The target is a lasso peptide biosynthesis protein from Falsiroseomonas; the sequence may be one domain of it.

Target sequence: MILAQARRFLETVWPEWHAERGRPLPAIPSTGTCGRSACFLQRVLAEAGQEARIRHGWFLAPGRPPARHAWVESTGLILDLTADQFGAPPLLGCPAPDARYRPGTDTADPSFQAARAVAVAAIWPRWQAATFLQSGGHPPG

Starting binder, a 70-residue minibinder: MVKATNKAEALIEMKELVKEIVSTYPVGSQKWVDLFIELYEDAEELGFSVSEDDDGNIEEARRFLSYIFG

Backbone model:
Amino acid sequence: MILAQARRFLETVWPEWHAERGRPLPAIPSTGTCGRSACFLQRVLAEAGQEARIRHGWFLAPGRPPARHAWVESTGLILDLTADQFGAPPLLGCPAPDARYRPGTDTADPSFQAARAVAVAAIWPRWQAATFLQSGGHPPG
Amino acid sequence: MVKATNKAEALIEMKELVKEIVSTYPVGSQKWVDLFIELYEDAEELGFSVSEDDDGNIEEARRFLSYIFG
């Protein structure tokens, strides 16, 4: 259930990320957070010993133009904690390929990748503390 | 798809291309999807922000998308 834990944790983080940008909280709090959220999930999985990569491309929803999107792929699965910004379920785990996800070229701008890593590093001790409390006082591994 | 090489001309051209795509192809058809993706990739190569999910670019992307679709 690490995906559900990660989603619930991110729900506590998203208001802070929107406030950092000087914005009111959107009606759907995951809106505009997919890059940072994918970066966070990738690290959660990697620290748990699970290979994961961030994919960039397009999310395809009925009646909407394609939307630039970032998600995680791991062990043949698409893992996405922010697709509810597009009207999809808030927690998606499905086999790759999936008709909603069109892979594209990765963003080449290293400054976006660095900013995402900094944002994830800033919340990481809170994640560790949250998982420690949930495990009954045993450090997550 | 986008022929202009400067951003001001390209922006005008892209707005016209969006009108053509919307008027020509059914919403969600394969061609409609492919043409929008091609347009967005050309925009990215010209330096436009098309991602509402990137740090520091959300407002820029929203203004761009609002312009070409509006």

Every structure and every effect on binding described here is computed from models, and none has been tested in the laboratory.

### Valine 33 to isoleucine

Val33 lies on the binder's second helix, and the starting design is the first incumbent. Does one more carbon on this greasy side chain help?

Result: Predicted binding is essentially unchanged, so valine stays. In the incumbent, Val33 rests against the target's Leu60, and in the mutant Ile33 rests against the same residue. Both side chains are hydrophobic and suit a leucine neighbor. The extra bulk reaches no new target residue, which probably explains why so little changes.

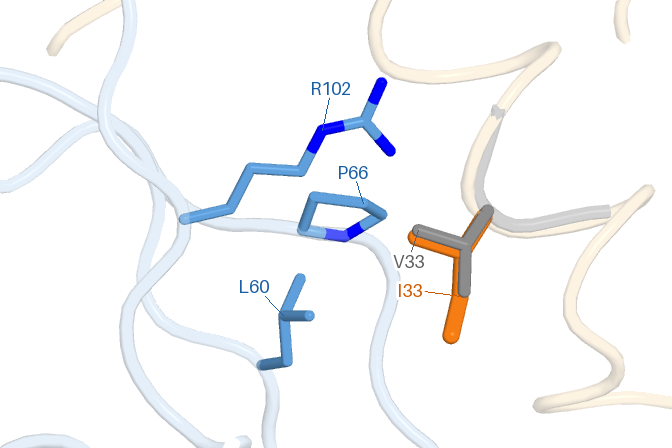
Close-up of valine 33 to isoleucine, with the old side chain in gray, the new one in orange and the target's Leu60, Pro66 and Arg102 in blue. Only one of the repeated predictions is pictured each time, with dashes for its possible hydrogen bonds; the discussion ignores those that don't recur across predictions.

### Isoleucine 58 to methionine

Ile58 sits on the third helix. What happens when a branched side chain gives way to a longer, more flexible one?

Result: The mutant ranks higher than the incumbent, and Met58 is carried forward. Ile58 touches the target's Arg23, and Met58 keeps that contact. Elsewhere, the binder's Val50 now meets the target's Trp58. Methionine's length and flexibility may suit the long arginine side chain, although the contact at position 58 is the same in kind, so the contacts only partly account for the gain.

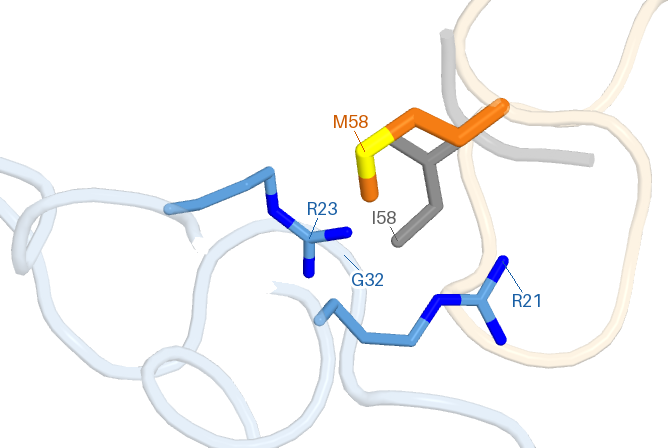
Close-up of isoleucine 58 to methionine, with the target's Arg21, Arg23 and Gly32.

### Aspartate 53 to glutamate

Asp53 is in a loop. If the negative charge is kept but the side chain grows by one carbon, is anything lost?

Result: The modelled interface deteriorates, and aspartate stays. Asp53 forms a salt bridge with the target's Arg116 and a hydrogen bond to the backbone of the target's Gly35. Glu53 keeps the salt bridge and touches the target's Cys34, but the hydrogen bond is gone. Farther away, Tyr40 loses Pro66, Val50 loses Trp58, and the binder's Arg62 comes near the target's Arg23, like charge facing like charge. The shorter acid probably fits here better, though the distant shifts may also matter.

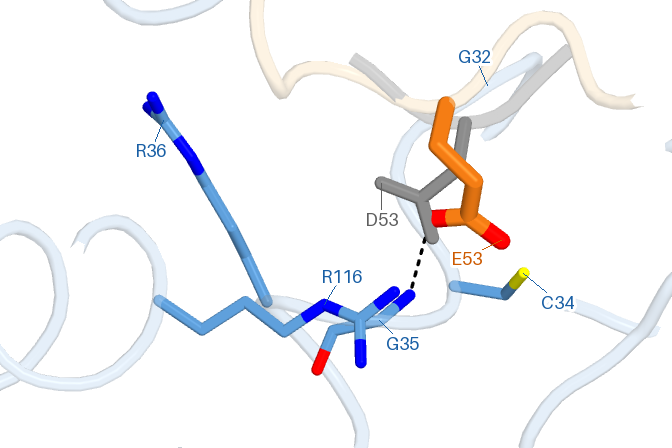
Close-up of aspartate 53 to glutamate, with the target's Gly32, Cys34, Gly35, Arg36 and Arg116.

### Phenylalanine 36 to tyrosine

Phe36 is on the second helix. Can this aromatic ring carry a hydroxyl group?

Result: The mutant is predicted to bind more weakly, so phenylalanine remains. Phe36 lies against the target's Pro66. Tyr36 keeps that contact and adds the target's Trp58, while Glu41 also gains Trp58. Against this, Val27 loses Gly63, Trp32 loses Arg64, and Val33 trades Leu60 for Pro66. The added polar group may be poorly suited to this hydrophobic spot, and the gains at Trp58 do not make up for the contacts lost around it.

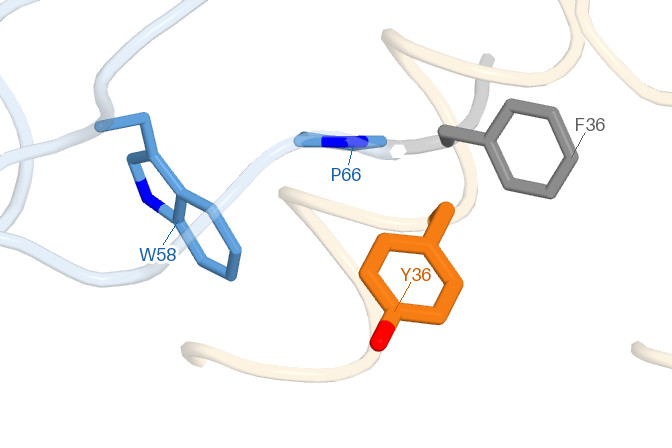
Close-up of phenylalanine 36 to tyrosine, with the target's Trp58 and Pro66.

### Leucine 65 to tyrosine

Leu65 is on the third helix. Would a larger side chain, with both a ring and a hydroxyl, find something to hold?

Result: Predicted binding is about the same, and the incumbent keeps Leu65. Neither leucine nor tyrosine makes a lasting contact with the target here. The one recorded change is elsewhere, where Val50 loses its contact with Trp58. A side chain that finds no partner would be expected to matter little.

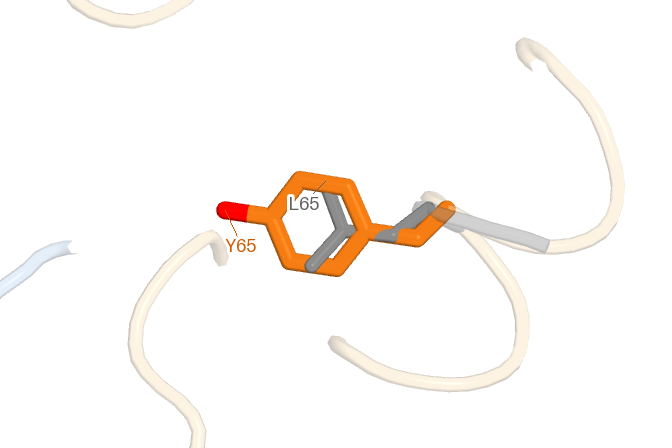
Close-up of leucine 65 to tyrosine; no target residue is close enough to be drawn.

### Isoleucine 37 to leucine

Ile37 is on the second helix. Leucine has the same atoms in a different arrangement, so is the swap harmless?

Result: No, the predicted effect is strongly negative, and isoleucine stays. Both side chains touch the target's Trp58, Pro66 and Arg102. The only other recorded change is that the binder's Arg62 moves close to the target's Arg23, which should be mildly repulsive. The contacts do not explain so large a drop. Shape may matter here, since size and greasiness are almost unchanged.

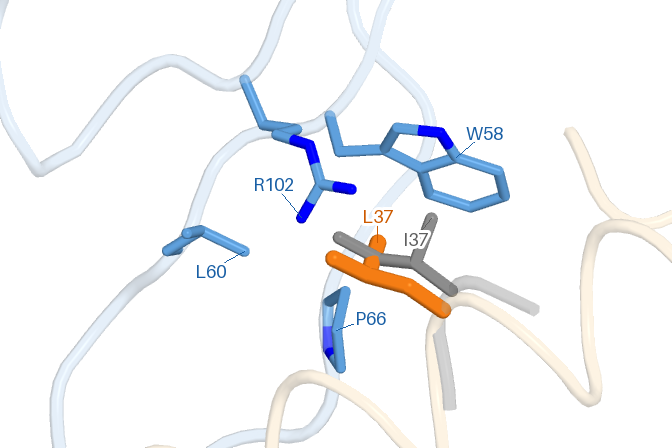
Close-up of isoleucine 37 to leucine, with the target's Trp58, Leu60, Pro66 and Arg102.

### Glycine 56 to asparagine

Gly56 belongs to a loop and has no side chain beyond a hydrogen. Does a polar side chain add anything?

Result: Predicted binding is unchanged within the resolution of the ranking, so glycine is kept. Gly56 only grazes the target's Phe112, and Asn56 does no more. A polar amide has little to offer an aromatic ring at such a marginal contact, which fits the flat outcome.

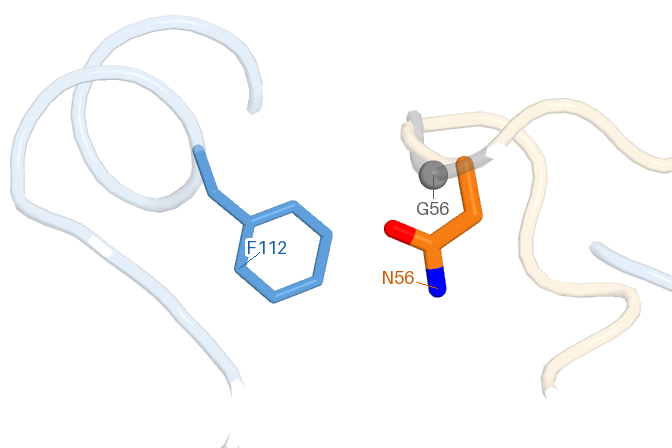
Close-up of glycine 56 to asparagine, with the target's Phe112.

### Tryptophan 32 to histidine

Trp32 is on the second helix. Can a smaller, more polar ring stand in for the largest side chain of all?

Result: The mutant ranks far lower, and tryptophan stays. Trp32 covers the target's Arg64 and Pro65, whereas His32 holds on to neither. Tyr40 also loses Pro66, Val50 loses Trp58, and the binder's Arg62 again nears the target's Arg23. The likely reason is lost size: histidine is too small and too polar to replace tryptophan's broad surface.

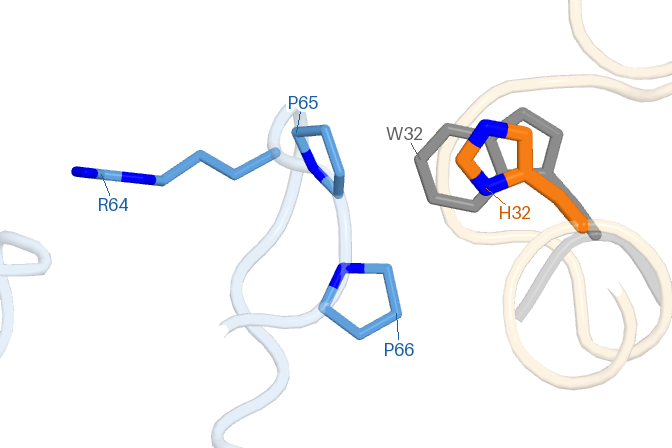
Close-up of tryptophan 32 to histidine, with the target's Arg64, Pro65 and Pro66.

### Phenylalanine 36 to proline

Back at position 36, in the second helix, what if the ring is replaced by proline?

Result: The modelled interface deteriorates badly, and Phe36 is retained. Phe36 sits against the target's Pro66; for the mutant, the model gives no binding arrangement that can be trusted, so there are no new contacts to compare. Proline is well known to disrupt helices, and it also removes the aromatic ring. Either could contribute, and this mutant cannot separate them.

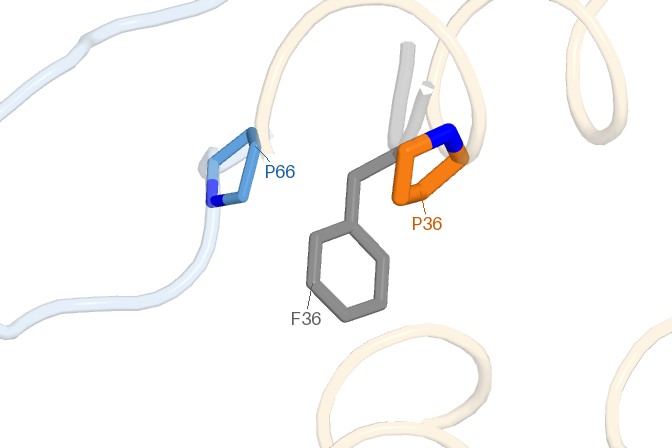
Close-up of phenylalanine 36 to proline, with the target's Pro66.

### Tyrosine 40 to histidine

Tyr40 is also on the second helix. Does a smaller, more polar ring serve as well?

Result: Predicted binding is greatly reduced, and tyrosine stays for now. Tyr40 touches the target's Trp58 and Pro66, while His40 reaches only Trp58. Val50 loses its own contact with Trp58 as well. Histidine's greater polarity probably suits this tryptophan and proline surface poorly.

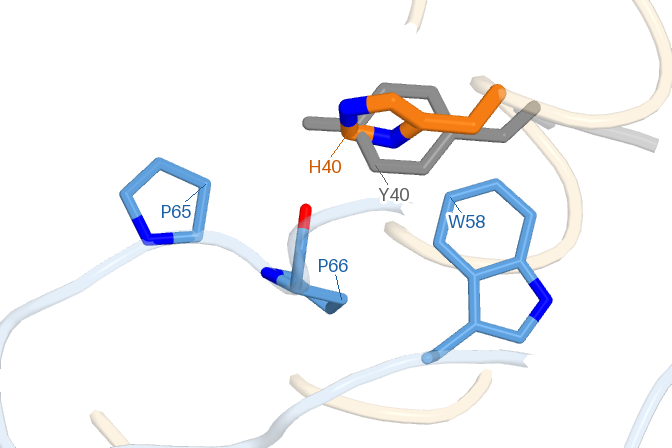
Close-up of tyrosine 40 to histidine, with the target's Trp58, Pro65 and Pro66.

### Aspartate 53 to tryptophan

At loop position 53, can sheer contact area replace a small negative charge?

Result: The mutant ranks lower, and Asp53 stays. Trp53 touches many target residues: Cys34, His56, Arg68, Ala70, Thr107 and Arg116. Glu41 gains Trp58 and Glu44 gains Arg68, while Val50 loses Trp58. Yet the salt bridge to Arg116 and the hydrogen bond to the backbone of Gly35 are both gone. The likely lesson is that added contact does not compensate for losing the acid's specific interactions.

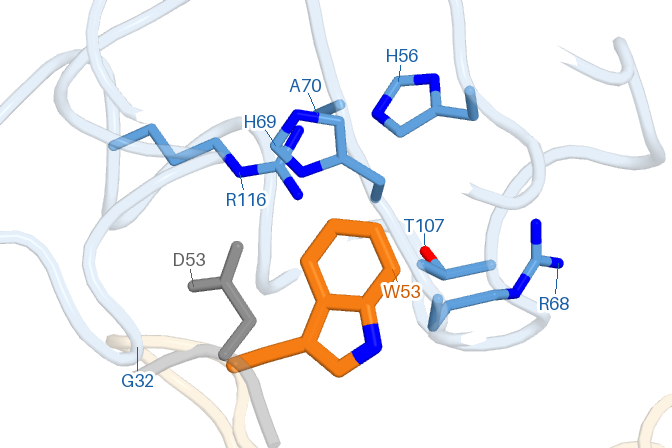
Close-up of aspartate 53 to tryptophan, with the target's Gly32, His56, Arg68, His69, Ala70, Thr107 and Arg116.

### Aspartate 55 to glutamate

Asp55 is an acid in the same loop. Is it as sensitive to an extra carbon as its neighbor at 53?

Result: Apparently not, as the mutant ranks level with the incumbent, which keeps aspartate. Asp55 forms salt bridges with the target's Arg36 and Arg116. Glu55 keeps only the one to Arg36, but still touches Arg116 and adds contacts with Phe112 and Ala115. Val50 loses Trp58. The longer acid perhaps exchanges one charge pairing for wider contact, with little net effect.

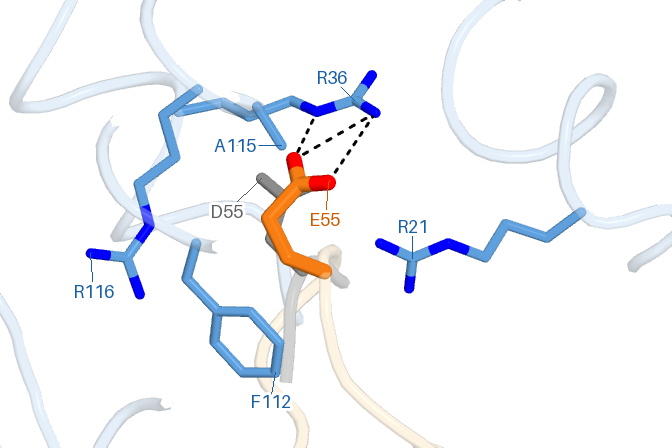
Close-up of aspartate 55 to glutamate, with the target's Arg21, Arg36, Phe112, Ala115 and Arg116.

### Isoleucine 37 to phenylalanine

Position 37 on the second helix returns. Would an aromatic ring do better beside a tryptophan and a proline?

Result: The mutant is predicted to bind far more weakly, and Ile37 holds its place. Ile37 touches the target's Trp58, Pro66 and Arg102, but with Phe37 the model no longer settles on a dependable placement. The ring may simply be too bulky for this position, though without a reliable structure that remains a guess.

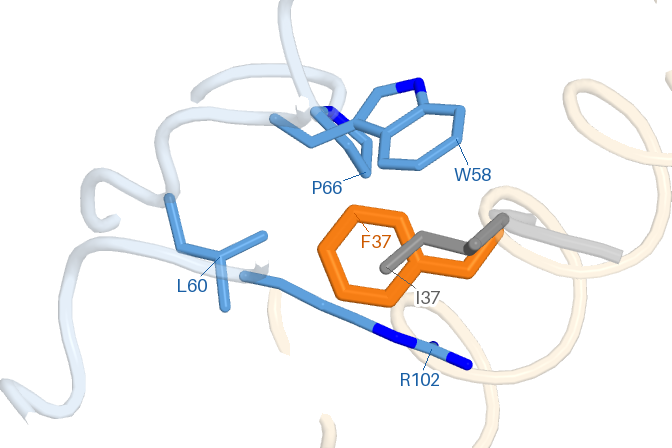
Close-up of isoleucine 37 to phenylalanine, with the target's Trp58, Leu60, Pro66 and Arg102.

### Tyrosine 40 to leucine

Position 40 comes up again. What if the ring and its hydroxyl are both removed, leaving a purely hydrophobic side chain?

Result: The modelled interface improves, and Leu40 joins Met58 in the incumbent. Tyr40 touches the target's Trp58 and Pro66, while Leu40 touches only Trp58. Glu41 gains Trp58, and Val27 loses Gly63. The contact count does not explain the gain. A plain hydrophobic side chain may suit this greasy surface better than one carrying a polar group, which would also fit the poor showing of histidine.

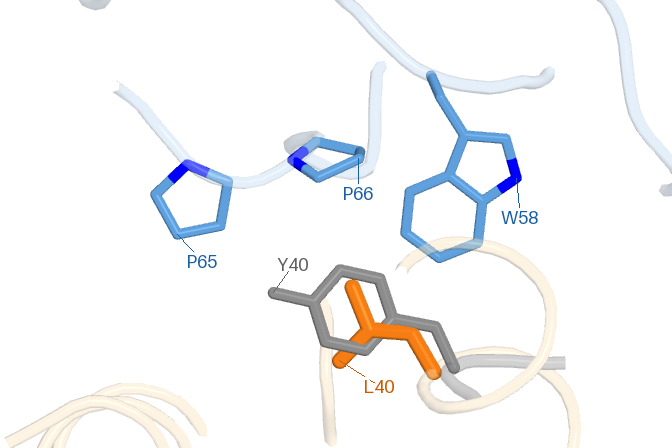
Close-up of tyrosine 40 to leucine, with the target's Trp58, Pro65 and Pro66.

### Valine 22 to asparagine

Val22 is on the first helix. Can a hydrophobic residue away from the target become polar at no cost?

Result: Predicted binding is reduced, and valine stays. Neither Val22 nor Asn22 has a lasting contact with the target, and the one recorded change, Trp32 gaining the target's Pro66, looks favorable if anything. The interface therefore does not explain the loss. Valine may help the binder hold its own fold, but the contacts cannot show that.

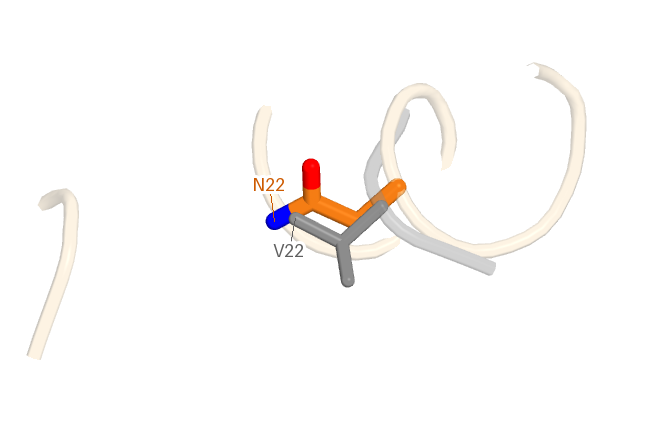
Close-up of valine 22 to asparagine; no target residue is close enough to be drawn.

### Leucine 65 to tyrosine, with leucine at 40

This substitution on the third helix has been seen before, when position 40 was tyrosine. Does it behave differently now that position 40 is leucine?

Result: This time the predicted effect is positive, and Tyr65 is carried forward. Leu65 has no lasting target contact, whereas Tyr65 touches the target's Pro65 and hydrogen-bonds to the backbone of Pro66. Leu40 gains Pro66, Glu44 gains Trp58, and Met58 exchanges Gly32 for Thr31. Tyrosine probably helps because it offers both a ring and a polar group, and here both find partners.

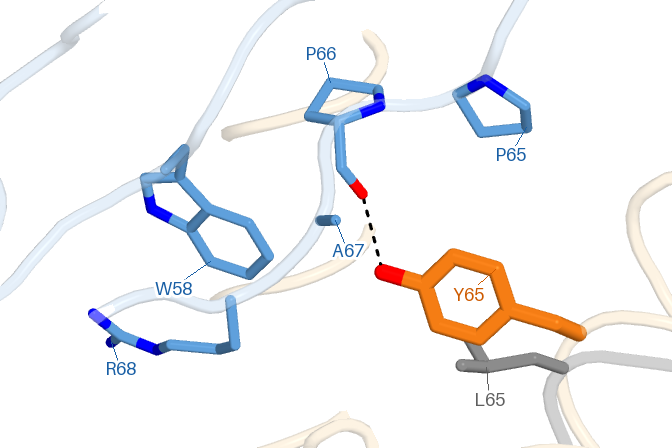
Close-up of leucine 65 to tyrosine, with the target's Trp58, Pro65, Pro66, Ala67 and Arg68.

### The best design

The last incumbent is the overall best. It carries three substitutions, Met58, Leu40 and Tyr65, and is predicted to bind far more tightly than the starting design.

Final binder: MVKATNKAEALIEMKELVKEIVSTYPVGSQKWVDLFIELLEDAEELGFSVSEDDDGNMEEARRFYSYIFG

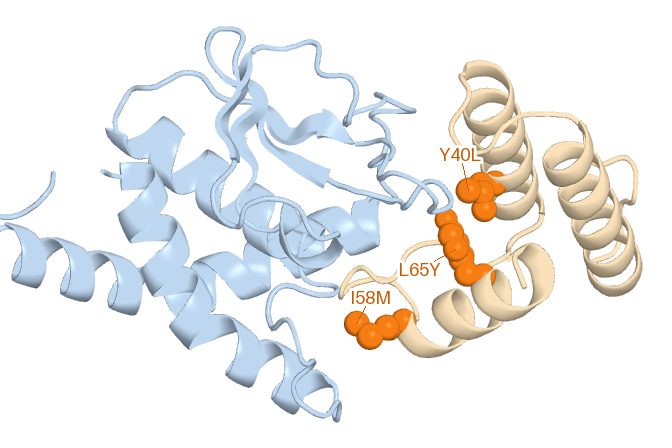
The whole final complex, with the target in pale blue, the binder in pale orange and the side chains that differ from the start shown as orange spheres.

### What this target wants from a binder

The predictions favor a hydrophobic second helix set against the target's Trp58, Leu60 and the stretch from Arg64 to Pro66. Position 32 wants tryptophan's size rather than histidine. Position 36 favors phenylalanine: tyrosine costs something and proline much more. Position 37 is the strictest, since leucine and phenylalanine both fare far worse than isoleucine. Position 40 prefers leucine to tyrosine, and tyrosine to histidine. Position 33 accepts valine or isoleucine.

The target's arginines call for acids in the loop. At 53, aspartate is favored over both glutamate and tryptophan; at 55, either acid serves. Asp34 and Glu44 form salt bridges with the target's Arg102 and Arg68 in the final model, but they were never varied, so their importance is only inferred.

On the third helix, methionine at 58 is favored over isoleucine beside Arg23. Tyrosine at 65 is favored only with leucine at 40; with tyrosine there it is neutral, so the two positions are best considered together.

What to avoid is polarity or proline in the hydrophobic patch, and bulk in place of a well-placed acid. It is also unwise to judge a substitution by its contacts alone: leucine at 37 keeps every contact of isoleucine and is still predicted to be far worse, and asparagine at 22 lowers the ranking without touching the target.